A phenylalanine in a loop of the target, a DUF5615 domain-containing protein, meets several hydrophobic side chains of a 77-residue helical minibinder. The structures and outcomes described here are all computed predictions, judged at the interface, and none is measured.

Target sequence: MNIFVDENIPSMTVKELIKLGHNIVDIRGSDKRGMIDDDIWKFCHEEKRLLITTDKGFAQKRHKNHYGILIVRLKQPNKLRIHQKVMQAINRFKEKEWTGLTVVMQDLFHTINRAKK

Starting binder: SKKKKFFEVMKKAQFNDDLSEVIEELGDAIDNYEENKEEAIKAFKKYLKELKKLGLFKEDFSDDEIVEIIEELLAQQ

Co-folded model of the target and the binder:
């Protein structure tokens, strides 16, 4: 699956996703550092990528056409917790299920929304 | 038990699109429980109301029972 990760997703998570065979664009690459939310959104839409982020602002776009939004919203985030939430969500849904799907992983709960077509 | 059934329902409810907004609000309210216990109890009651409306869970809890459940959820972190 084609995935975009923002700068808050741990490198250990990116490595595990690559090991699973996913194609990862990491914002921490020098030419992508400092992209604003609109740039990230356009890039993910153009390249048909699942967006993995800690920015809850992307939930505002859940009703739009997209290829998946995974938001990790933790009160006190750390690398291990973010990793666990990302892997939990990735293992839960098949690649084809992600189109139009928004998943918000919180400390205790997660939520799911599917965009209308 | 009523509480055990509630936890089973809550686990399944996380996959229900109709409940996503109220679950998000509940999660936020419980994350801030130490700062505003009354808001967390209110959010929990709103969640129970939505479950009842959808026919997913029809039992009720006292405020003391709600506090117990919230504290158990926080202890699992």
């Amino acid at each position: 699956m084609n995935i975009f990760v923002d700068e808050n997703i741990p490198s250990m998570t990116v490595k595990e996703l690559i090991k699973l065979g996913h194609n990862i664009v990491d914002i921490r690459g020098s030419d992508k550092r400092g992209m604003i939310d609109d740039d990230i959104w356009k890039f993910c839409h153009e390249e048909k990528r699942l967006l993995i982020t800690t920015d809850k602002g992307f939930a505002q776009k859940r009703h739009k056409n997209h290829y998946g939004i995974l938001i990790v919203r933790l009160k006190q985030p750390n690398k291990l917790r973010i990793h666990q939430k990302v892997m939990q969500a990735i293992n839960r849904f098949k690649e084809k299920e992600w189109t139009g799907l928004t998943v918000v992983m919180q400390d205790l709960f997660h939520t799911i929304n599917r965009a209308k077509k | 038990s009523k509480k055990k059934k509630f936890f089973e329902v809550m686990k399944k409810a996380q996959f229900n699109d109709d409940l996503s907004e109220v679950i998000e609000e509940l999660g936020d309210a419980i994350d801030n429980y130490e700062e505003n216990k009354e808001e967390a109890i209110k959010a929990f009651k709103k969640y129970l109301k939505e479950l009842k409306k959808l026919g997913l869970f029809k039992e009720d809890f006292s405020d003391d029972e709600i506090v117990e459940i919230i504290e158990e959820l926080l202890a699992q972190q």

That phenylalanine is the target's Phe109, and the binder's Met10, Ile23, Leu26 and Ile30 gather around it. Each design makes one replacement in the parent sequence, meaning the best binder so far.

According to the prediction, the D31E variant binds the target far better than the parent sequence. In binder helix 2, Asp31 makes a backbone hydrogen bond to target Lys75 but lies near the like-charged target Asp107. Glu31 keeps both features and reaches target Leu108, while binder Asp17 gains a hydrogen bond to the backbone of target Arg114. These additions may explain the gain, and Glu31 is carried forward.

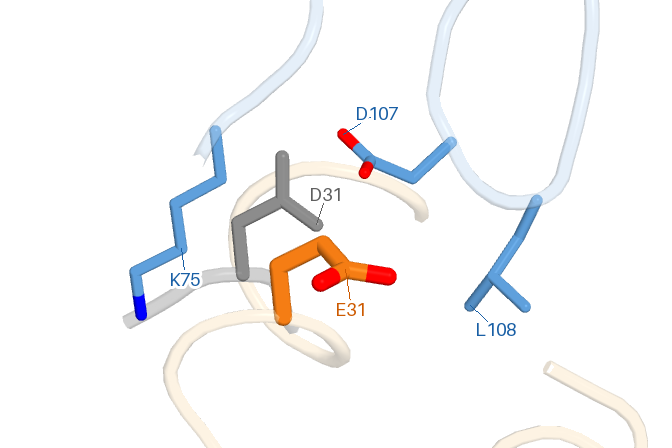
D31E, with the old side chain in gray, the new one in orange, and target Lys75, Asp107 and Leu108 in blue. These views use one predicted model apiece and draw its polar contacts as dashes; the discussion ignores those that don't recur across predictions.

Against the parent sequence, E31N is predicted to give a better binder. Asn31 retains the backbone bond to target Lys75 and forms a hydrogen bond with target Asp107. Exchanging a repelling charge for a neutral partner probably outweighs the hydrogen bonds lost at binder Ser20 and Asn32. This design becomes the parent.

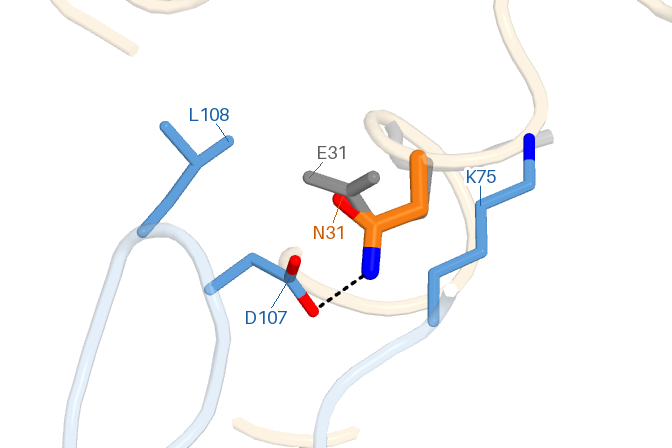
E31N beside target Lys75, Asp107 and Leu108.

With I30L in place, the modelled binder appears to roughly match the parent sequence. Both isomers rest against target Leu108 and Phe109 from helix 2, suggesting that this spot accepts either branching pattern. The parent keeps Ile30.

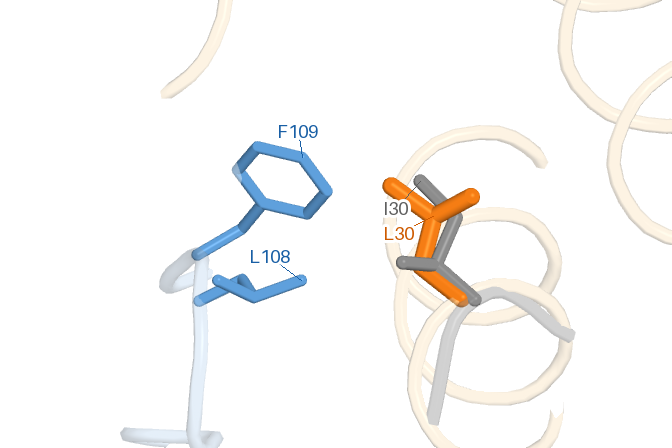
I30L with target Leu108 and Phe109.

I23M, compared with the parent sequence, is predicted to reduce affinity sharply. Ile23, in helix 2, sits against target Phe109 and Thr111, whereas the methionine design has no reliable bound arrangement. A longer, more flexible chain may fit poorly, but there are no new contacts to confirm this. Ile23 stays.

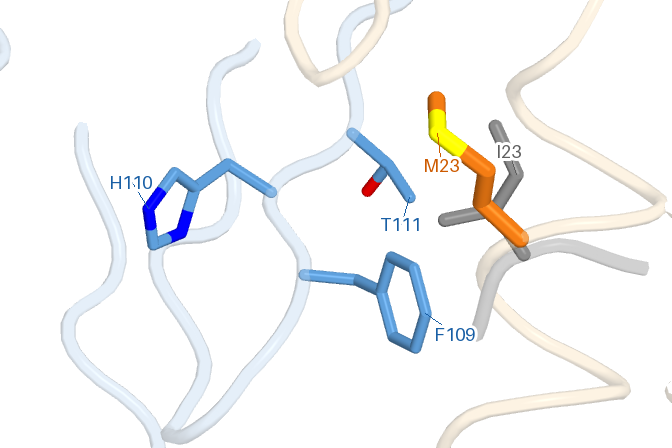
I23M near target Phe109, His110 and Thr111.

Consider D17E. Relative to the parent sequence, predicted affinity is essentially unchanged. Asp17, in helix 2, touches target Asn113 and hydrogen-bonds to the backbone of target Arg114. Glu17 shifts onto target Ile112 but preserves that bond, so the extra length seems tolerated. The replacement is not kept.

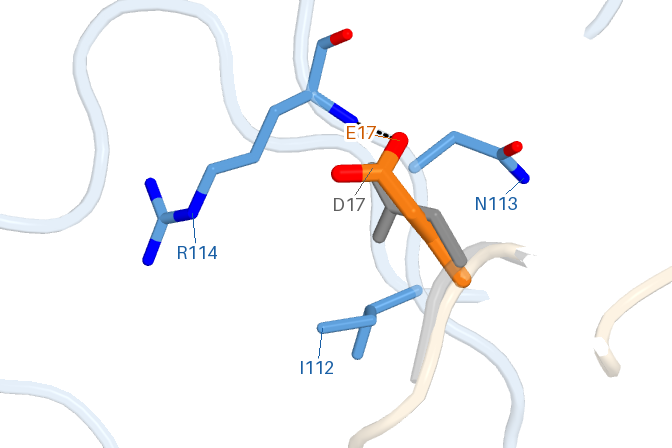
D17E alongside target Ile112, Asn113 and Arg114.

The F15Y variant is predicted to bind far worse than the parent sequence. Phe15, in helix 1, lies against target Arg92, Phe93 and His110, while Tyr15 hydrogen-bonds to Arg92 and touches target Ile112. Binder Gln14 and Asp17 trade their bonds to the target backbone at His110 and Arg114 for others. This rearrangement may cost more than the hydroxyl earns, and Phe15 is retained.

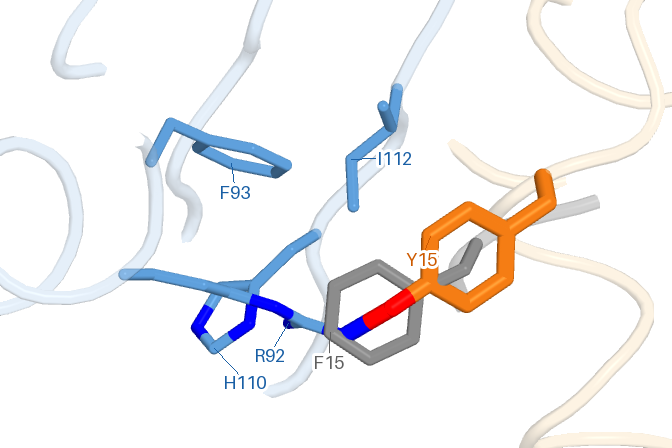
F15Y among target Arg92, Phe93, His110 and Ile112.

Against the parent sequence, I23V is expected to give a much poorer binder. Valine keeps isoleucine's branching but offers one carbon fewer to target Phe109 and Thr111, and the design cannot be placed on the target with confidence. Together with methionine, this suggests that position 23 depends on both size and shape. Ile23 remains.

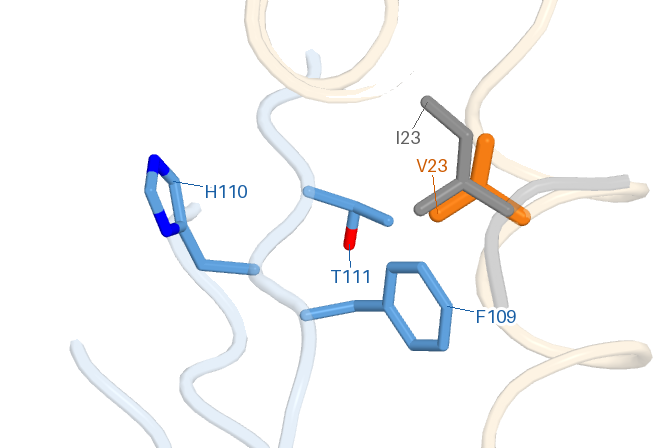
I23V near target Phe109, His110 and Thr111.

With Q14E in place, the binder is predicted to fall far short of the parent sequence. Gln14, in helix 1, hydrogen-bonds to both the side chain and backbone of target His110. Glu14 keeps the packing and the side-chain bond but loses the bonds involving backbone, plausibly in part because a carboxylate cannot donate a hydrogen as an amide does. The replacement is dropped.

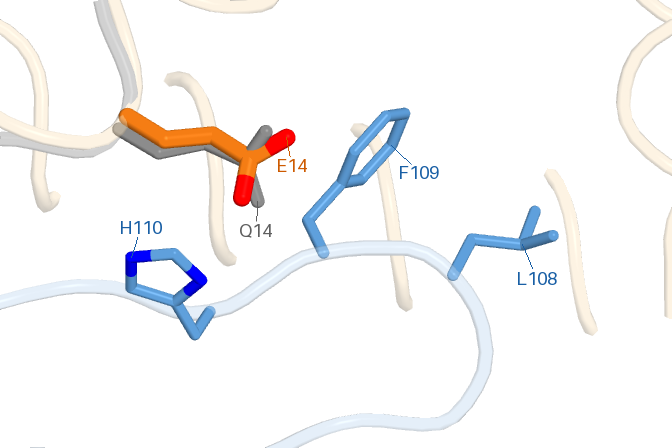
Q14E with target Leu108, Phe109 and His110.

D17S, compared with the parent sequence, is predicted to roughly preserve affinity. The short serine only grazes target Ile112 and Asn113 and lacks aspartate's bond to the target Arg114 backbone. That bond therefore looks dispensable, which cautions against crediting it for the earlier D31E gain. The parent keeps Asp17.

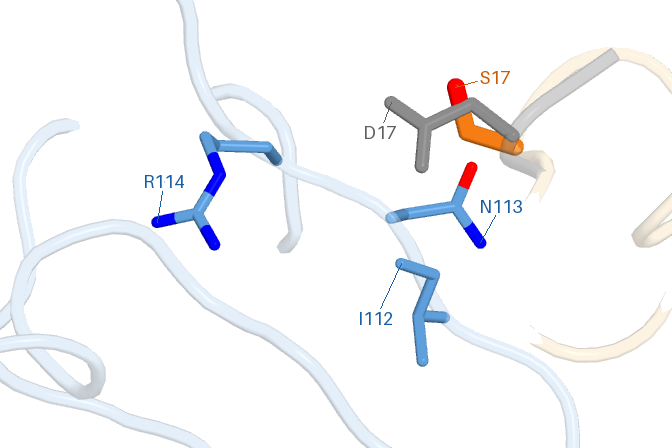
D17S alongside target Ile112, Asn113 and Arg114.

Consider Q14M. Relative to the parent sequence, computed affinity is greatly lowered. Methionine still lies against target Phe109 and His110 but makes none of glutamine's hydrogen bonds, and binder Glu24 loses its salt bridge to target Arg73. As with glutamate, packing apparently cannot substitute for the amide's bonding pattern. Gln14 stays.

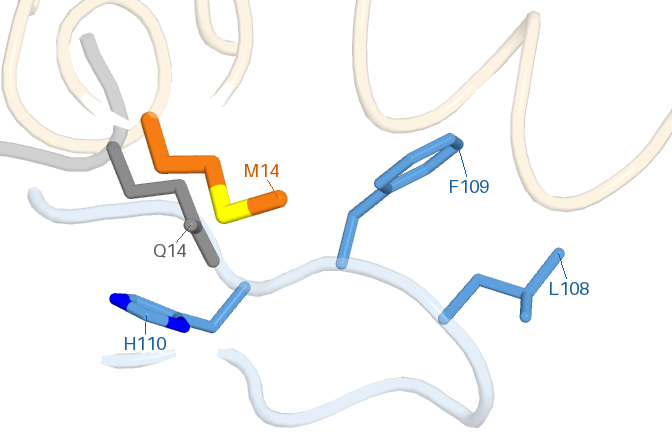
Q14M with target Leu108, Phe109 and His110.

According to the prediction, the E24M variant binds far more weakly than the parent sequence. In helix 2, Glu24 pairs with target Arg73. Met24 instead touches target Lys56, Ala59 and Arg73 and makes a backbone hydrogen bond to target Gln106, while binder Gln14 loses its bond to the target His110 backbone. The added packing seems a poor exchange for a complementary charge, and Glu24 is kept.

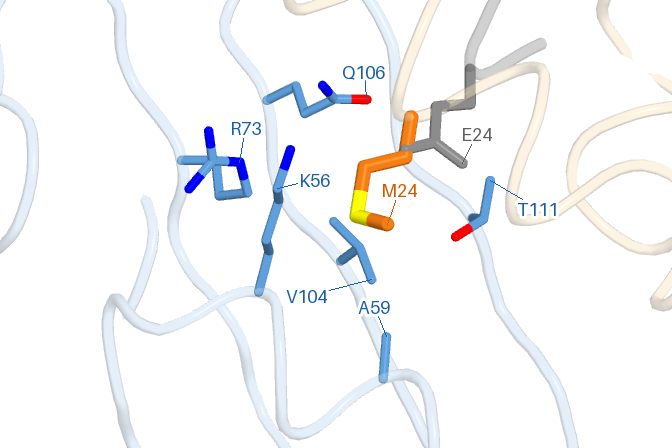
E24M amid target Lys56, Ala59, Arg73, Val104, Gln106 and Thr111.

Against the parent sequence, N31H is predicted to leave a far poorer binder. Asn31 bonds with target Lys75 and Asp107, but histidine yields no dependable model of the complex. Its rigid ring may not fit where aspartate, glutamate and asparagine do, though this is conjecture. Asn31 remains.

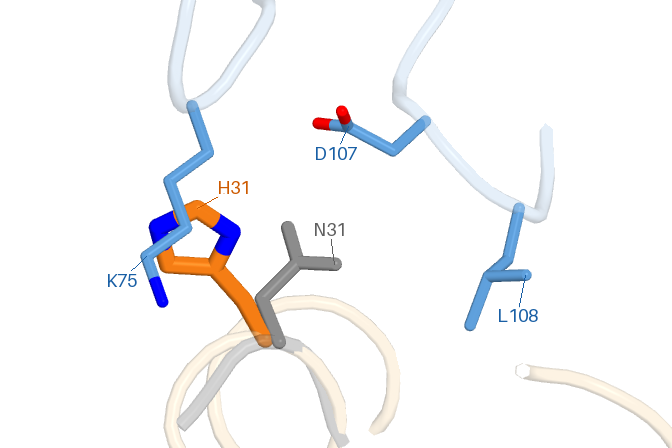
N31H laid onto the earlier design's pose, with target Lys75, Asp107 and Leu108.

With D17K in place, the modelled binder appears to underperform the parent sequence badly. Lysine gives up the bond to target Arg114 and merely brushes target His63, Asn113 and Lys116, while binder Gln14 loses contact with target Phe109 and its bond to the His110 backbone. Since serine does without the Arg114 bond, a long, positive side chain near basic target residues is the likelier problem. Asp17 stays.

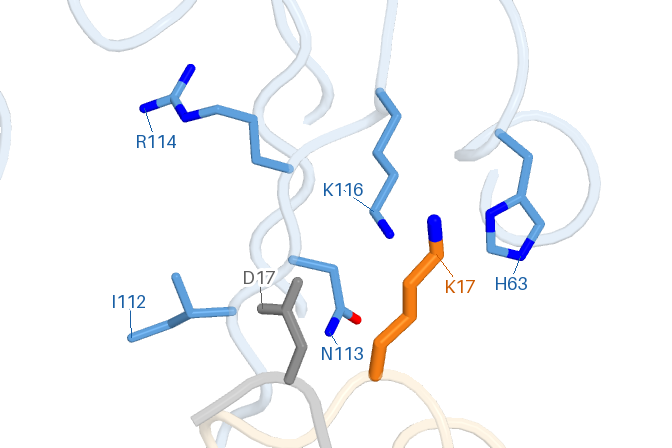
D17K near target His63, Ile112, Asn113, Arg114 and Lys116.

D28Y, compared with the parent sequence, is predicted to weaken binding greatly. Asp28, in helix 2, forms a salt bridge with target Arg73 and a hydrogen bond with target Gln106. Tyrosine makes neither and scarcely reaches Gln106, and binder Gln14 loses hydrogen bonds to target His110. Lost charge and added bulk may both contribute. The replacement is discarded.

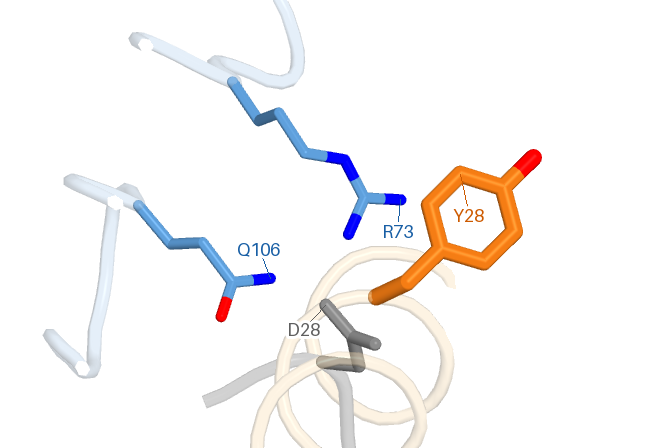
D28Y beside target Arg73 and Gln106.

Consider F15D. Relative to the parent sequence, predicted affinity is raised. The ring's packing against target Arg92, Phe93 and His110 gives way to a salt bridge with Arg92 and a hydrogen bond with His110. A small acid seems to complement these polar residues without the rearrangement seen with tyrosine. Asp15 is carried forward.

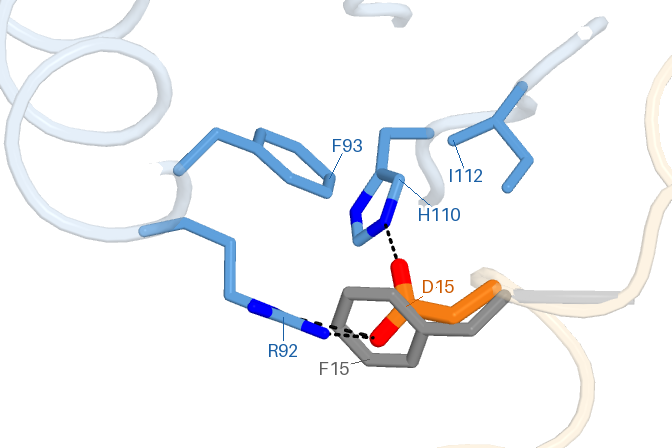
F15D among target Arg92, Phe93, His110 and Ile112.

The Q77S variant is predicted to bind about as well as the parent sequence. Gln77, in the binder's terminal loop, leans on target Leu108, which serine hardly reaches. That contact apparently contributes little, and the parent keeps Gln77.

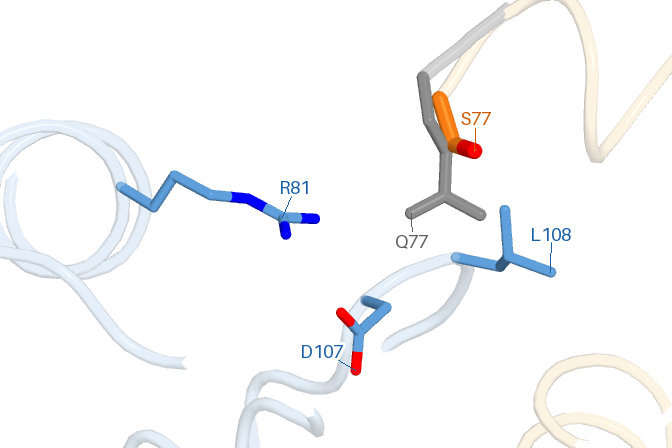
Q77S with target Arg81, Asp107 and Leu108.

The best design overall is F15D/D31N relative to the start. Its interface is modelled with confidence, and it is predicted to bind far better than the starting binder.

Final sequence: SKKKKFFEVMKKAQDNDDLSEVIEELGDAINNYEENKEEAIKAFKKYLKELKKLGLFKEDFSDDEIVEIIEELLAQQ

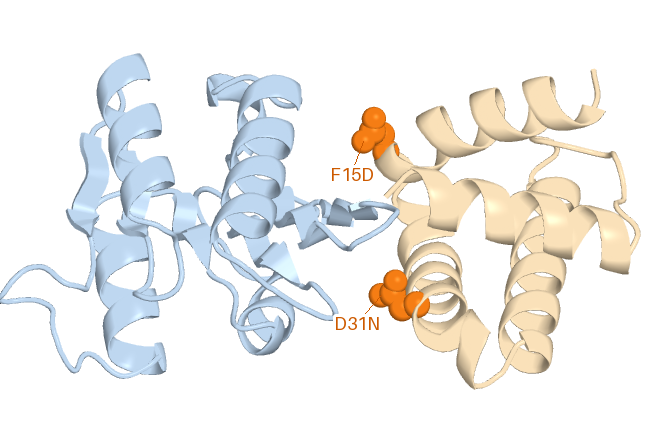
The whole final complex, with the target in pale blue, the binder in pale orange and the F15D/D31N side chains as orange spheres.

The predictions favor a binder that surrounds target Phe109 with hydrophobic side chains and matches the polar residues nearby. Binder position 23 prefers isoleucine, while position 30 accepts leucine too. Position 14 favors glutamine for bonding to target His110, and position 31 favors the small, neutral asparagine beside target Asp107. Acids suit the target's arginines, with binder Asp15 facing Arg92, and binder Glu24 and Asp28 facing Arg73. Positions 17 and 77 are more forgiving, and both tolerate serine. The replacements to avoid are methionine or valine at 23, loss of the amide at 14, bulky neutral residues in place of the acids at 24 and 28, tyrosine at 15, histidine at 31 and lysine at 17.